Interviewer: The target is a GCN5-related N-acetyltransferase from Alphaproteobacteria. The site spans a helical face, a strand and the adjoining loop, and the binder is a 71-residue minibinder.

The target sequence is MTVQVRVAGPEDRPVLLRFMAALQEYERALEANRTPGPEMAKPHLSHLEEEAAAHQGVMLIAEEEGKPLGFIAAMVDTDPGFFVAEKERRFGYIADIYVEEAARGTGAGQALMAAAEAHFKALGLTQVRLFAVAGNKSAQRFYEKSGYGLYEVSLRKYL

The starting binder is LSRYADFLVYQLYYVRKAIRYISVTLERHPEDLSEKQKKEWTKRLKELLKQEKELEKMIPEQIKEDIRAAQ

Designer: The structures are models, and every verdict on binding is computed from them rather than measured. Each candidate is compared with the template, the best design so far.

Interviewer: Does Arg28→Tyr, in the binder's first helix, make a better or a worse binder?

Designer: A worse one, by prediction. Arginine forms a salt bridge with target Glu50, whereas the uncharged tyrosine finds no lasting partner. Losing that charge pair probably explains the drop.

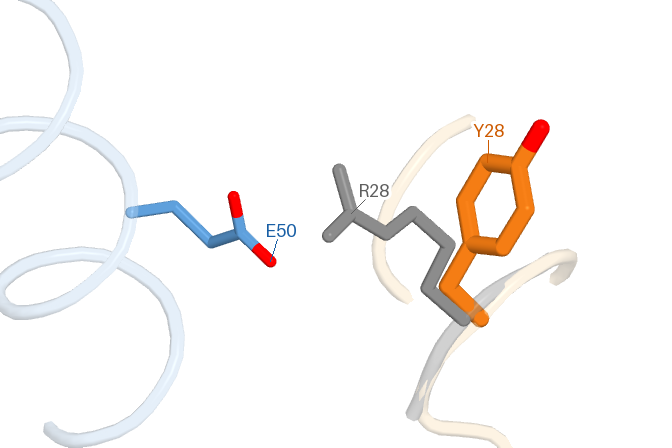
Arg28→Tyr beside target Glu50, with the old side chain gray, the new one orange and target residues blue. Here and below, any dashes link polar atoms that lie close in one sampled model; the discussion ignores those that don't recur across predictions.

Interviewer: How does Gln37→Ile, in the second helix, compare with the template?

Designer: Its predicted affinity falls short. Glutamine hydrogen-bonds to the backbone of target Glu39, which isoleucine's hydrocarbon side chain cannot do. Binder Trp41 also loses contact with target Pro43.

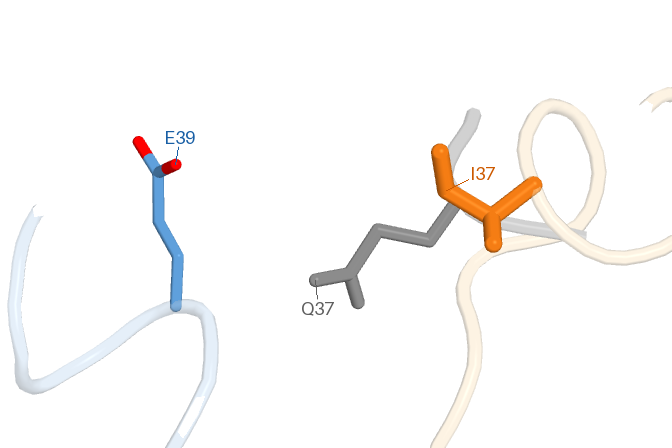
Gln37→Ile beside target Glu39.

Interviewer: Is the effect of Ala70→Gln positive, negative or null?

Designer: Essentially null in the model. At the second helix's end, alanine only grazes target Thr78, and glutamine merely brushes target Pro80 and Arg89.

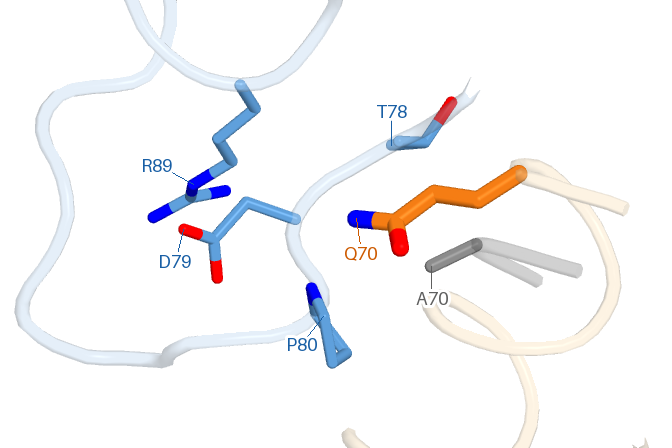
Ala70→Gln with target Thr78, Asp79, Pro80 and Arg89.

Interviewer: Is Ala70→Val better or worse?

Designer: Neither; predicted binding stays comparable. Valine does rest against target Thr78, but that apparently adds little, so alanine stays.

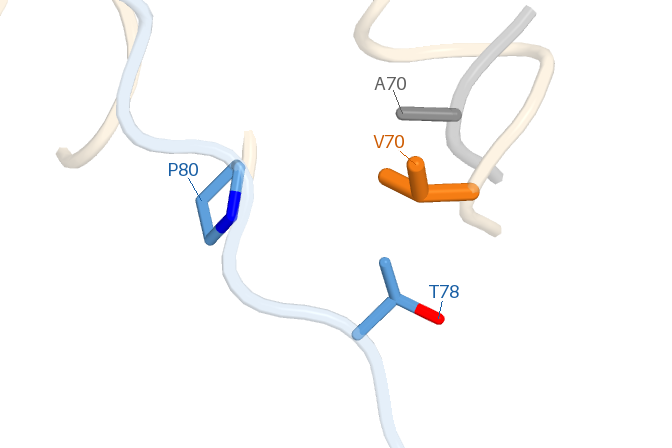
Ala70→Val with target Thr78 and Pro80.

Interviewer: How does Arg20→Leu, in the first helix, measure up?

Designer: It is expected to bind less well. The salt bridge to target Glu51 disappears, and leucine makes no stable contact. Binder Lys17 picks up Glu51, apparently without making up the loss.

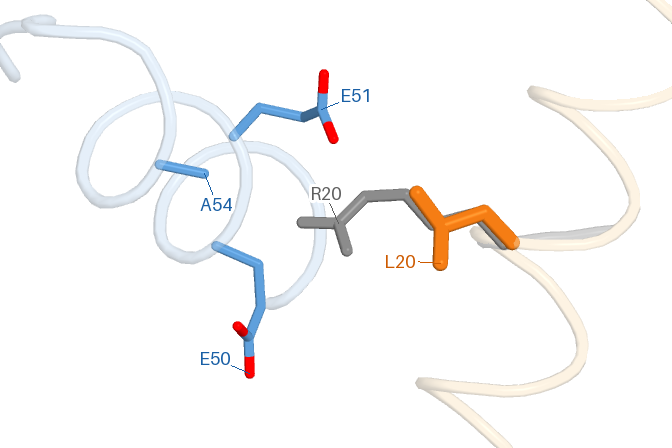
Arg20→Leu with target Glu50, Glu51 and Ala54.

Interviewer: What effect does Leu33→Asn have, in the loop between the binder's helices?

Designer: A strongly negative one, by prediction. Leucine lies against target Pro43, and polar asparagine may suit that nonpolar ring poorly. The candidate cannot be placed reliably on the target, so its contacts are unknown.

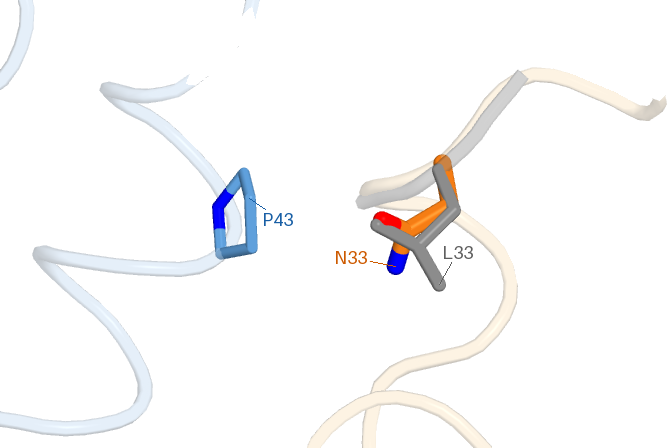
Leu33→Asn beside target Pro43.

Interviewer: Next door, does Asp32→Glu help or hurt?

Designer: It hurts predicted binding. Both acids form a salt bridge with target Arg13, hydrogen-bond to its Ser46 and touch its Lys42. However, this position and binder Tyr21 both lose contact with target Pro43, suggesting that the longer side chain disturbs the fit.

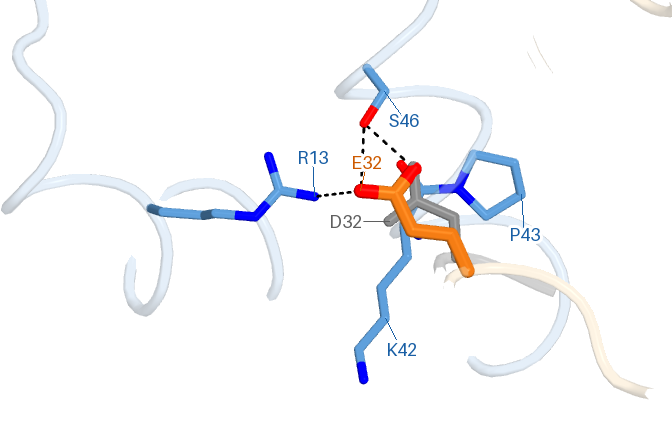
Asp32→Glu with target Arg13, Lys42, Pro43 and Ser46.

Interviewer: How does Asp6→Asn, early in the first helix, compare?

Designer: It outperforms the template in predicted affinity and takes its place. Asparagine keeps the hydrogen bond to target Phe82's backbone and the contact with its neighbour Phe83, while adding packing against Phe82. A neutral amide plausibly suits these aromatic surroundings better than a charge.

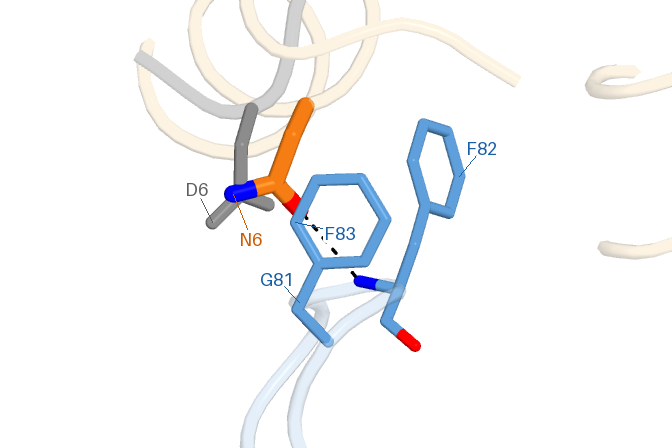
Asp6→Asn with target Gly81, Phe82 and Phe83.

Interviewer: Is Asn6→Arg then positive, negative or null?

Designer: Negative, as computed, so asparagine stays. Arginine reaches target Glu152 for a salt bridge, but gives up the hydrogen bond and packing with target Phe82. Binder Val9 loses Phe82 too, and the new contacts seem not to compensate.

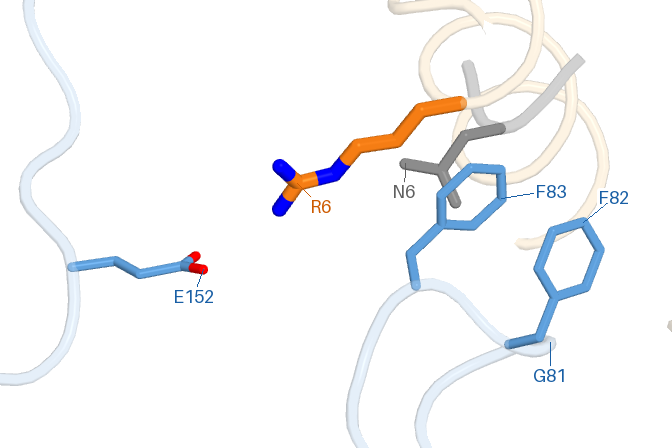
Asn6→Arg with target Gly81, Phe82, Phe83 and Glu152.

Interviewer: Does Ser2→Asn make a better or a worse binder?

Designer: Neither, the model suggests, and serine stays. Near the binder's amino terminus, either residue only skims target Phe83.

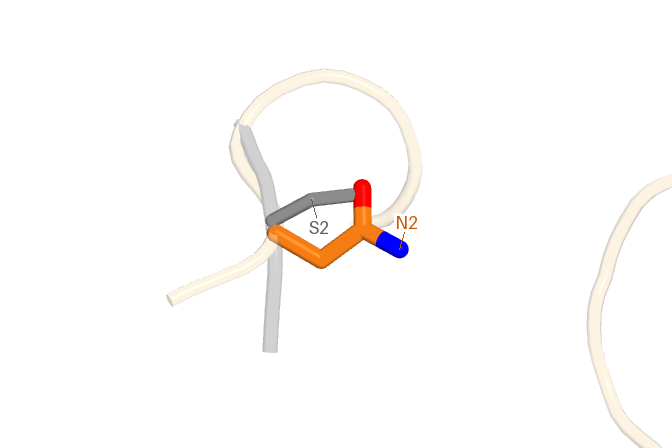
Ser2→Asn, with no target residue near enough to draw.

Interviewer: How does Arg20→Phe stand against the template?

Designer: It falls far short in predicted affinity. The ring lies against target Glu50 and Glu51 but cannot pair with their charges. Binder Lys17 also switches from target Asp77 to Glu51, which may explain why this costs more than leucine does.

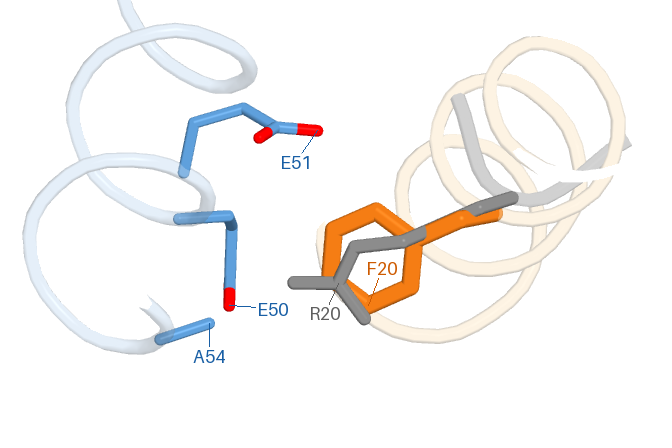
Arg20→Phe with target Glu50, Glu51 and Ala54.

Interviewer: What is the effect of Phe7→Ala/Thr25→Ile, both in the first helix?

Designer: Positive by prediction, and both enter the template. Threonine hardly reaches target Pro43, while the larger, nonpolar isoleucine nestles against the target's Pro43, Ser46 and His47. Binder Tyr21 shifts its packing from target Pro43 to His44. Position 7 has no lasting contact either way, so isoleucine offers the more visible explanation, but neither replacement is tested alone.

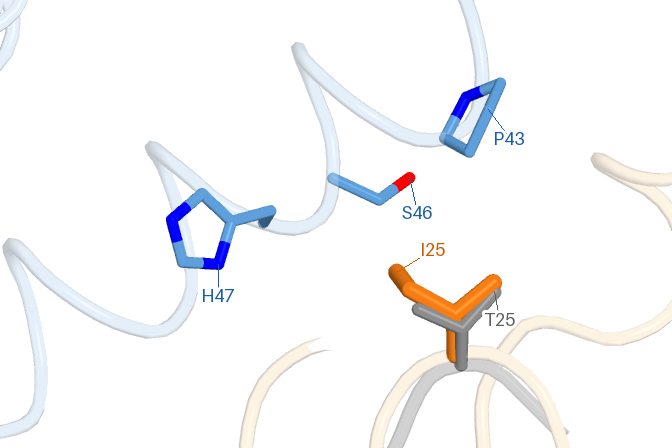
Thr25→Ile with target Pro43, Ser46 and His47.

Interviewer: Is the binder better or worse with Pro60→Leu?

Designer: Better, as modelled, and the replacement is kept. Neither residue holds on to the target, so contacts do not explain it. Proline disrupts helical hydrogen bonding, and leucine may steady the second helix.

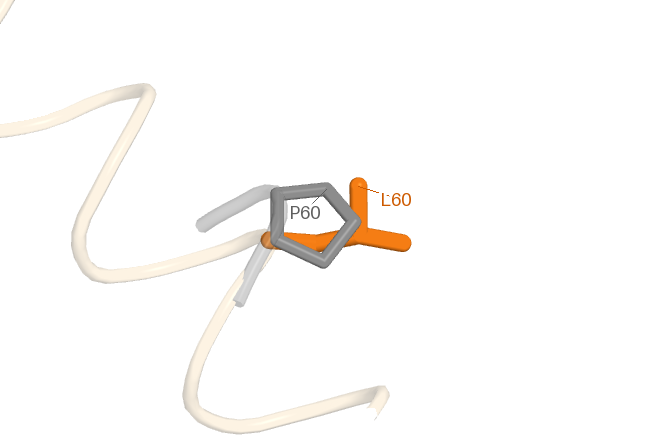
Pro60→Leu, with no target residue near enough to draw.

Interviewer: How does Tyr10→Lys/Arg20→Lys compare?

Designer: Its computed affinity is below the template's. In the first helix, Lys10 still touches target Pro80 and Gly81, but loses tyrosine's hydrogen bonds to target Asp79 and the Gly81 backbone. Lys20 keeps the salt bridge to target Glu51 without arginine's packing. Either replacement could be responsible.

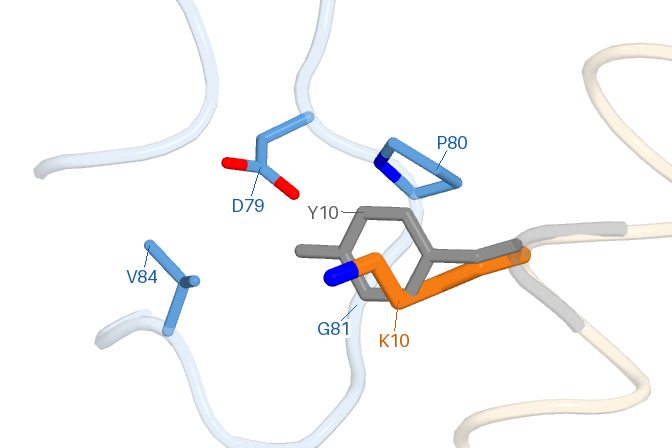
Tyr10→Lys with target Asp79, Pro80, Gly81 and Val84.

Interviewer: Is Gln11→Glu positive, negative or null?

Designer: Effectively null by prediction, so glutamine stays. Neither side chain engages the target consistently from this first-helix position.

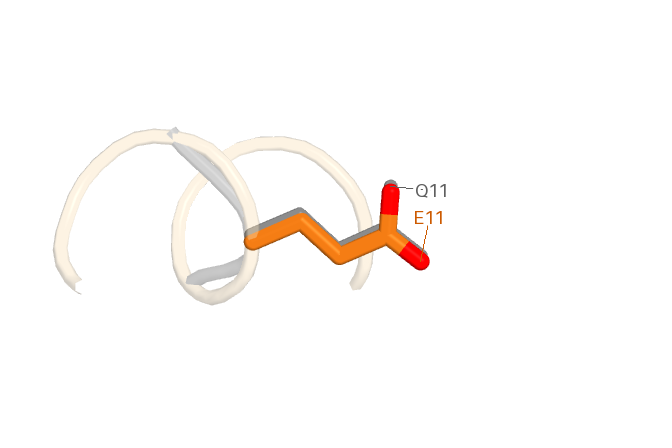
Gln11→Glu, with no target residue near enough to draw.

Interviewer: Does Leu1→Met/Asp32→Val improve or worsen the binder?

Designer: It worsens predicted binding. At the binder's tip, methionine keeps target Phe82 and adds Phe83. Valine retains packing against target Lys42 and Pro43, but loses the polar links to target Arg13 and Ser46. That loss is the likelier cause, though this candidate cannot separate the two replacements.

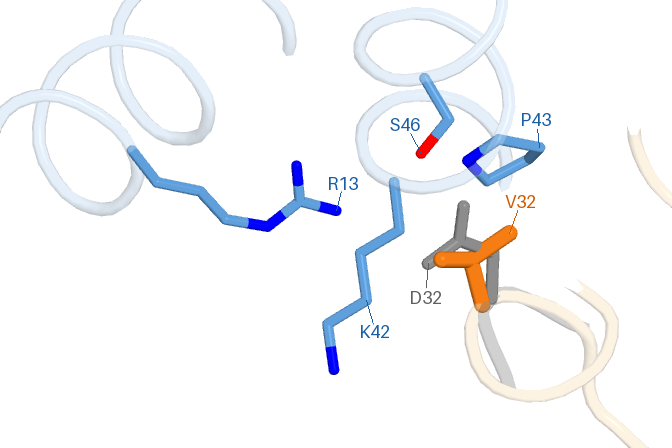
Asp32→Val with target Arg13, Lys42, Pro43 and Ser46.

Interviewer: How does Tyr21→Phe, in the first helix, compare with the template?

Designer: It is predicted to fall short. Without its hydroxyl, the ring still meets target His47 but loses its hydrogen bond and packing with target His44. Binder Ile25 and His29 also lose some packing, so the hydroxyl may help seat this whole region.

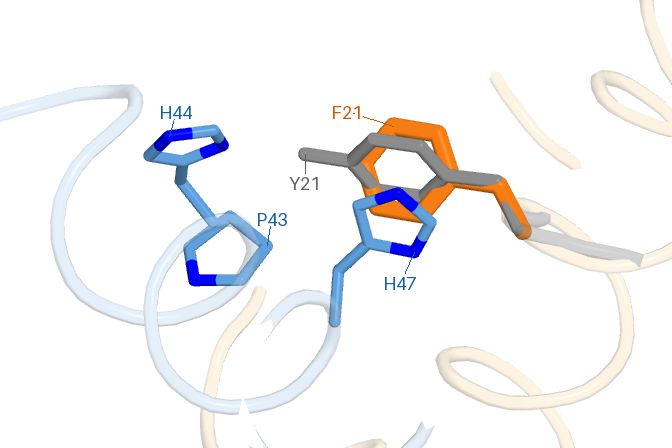
Tyr21→Phe with target Pro43, His44 and His47.

Interviewer: Which design is best overall?

Designer: The one carrying Asp6→Asn/Phe7→Ala/Thr25→Ile/Pro60→Leu. It is predicted to bind far better than the start, and its interface is modelled with confidence.

Its sequence is LSRYANALVYQLYYVRKAIRYISVILERHPEDLSEKQKKEWTKRLKELLKQEKELEKMILEQIKEDIRAAQ

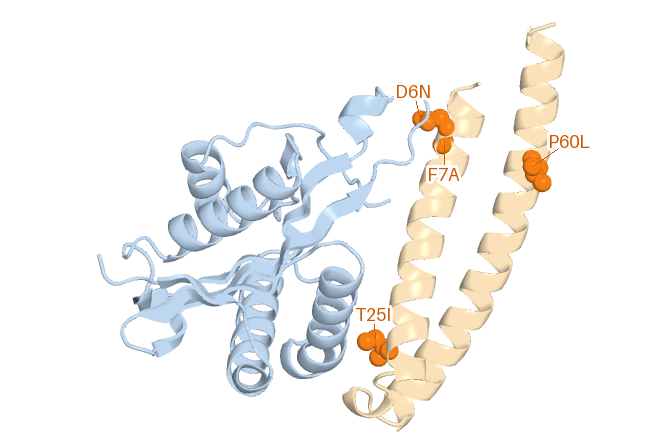
The final complex, with the target pale blue, the binder pale orange and side chains that differ from the start as orange spheres.

Interviewer: What does this target want from a binder?

Designer: Along the target's stretch from Asp77 to Phe83, the predictions favor hydrogen bonding combined with close packing. The binder supplies a neutral amide at Asn6 and probably benefits from Tyr10. Its Val9, Tyr13 and Lys17 also make contact there, though they are never varied.

On the target's helical face, they favor positive binder residues, Arg20 and Arg28, opposite target Glu51 and Glu50. Around target Pro43, they favor nonpolar binder side chains, Leu33 and probably Ile25, flanked by polar anchors: Tyr21's hydroxyl, Asp32's short acid and Gln37's amide. Away from the interface, they prefer leucine to proline at binder position 60, while positions 2, 11 and 70 are indifferent to the replacements tried.

They argue against trading salt bridges or hydrogen bonds for hydrophobic bulk, and against giving the binder a charge at position 6, a longer acid at 32 or a polar residue at 33.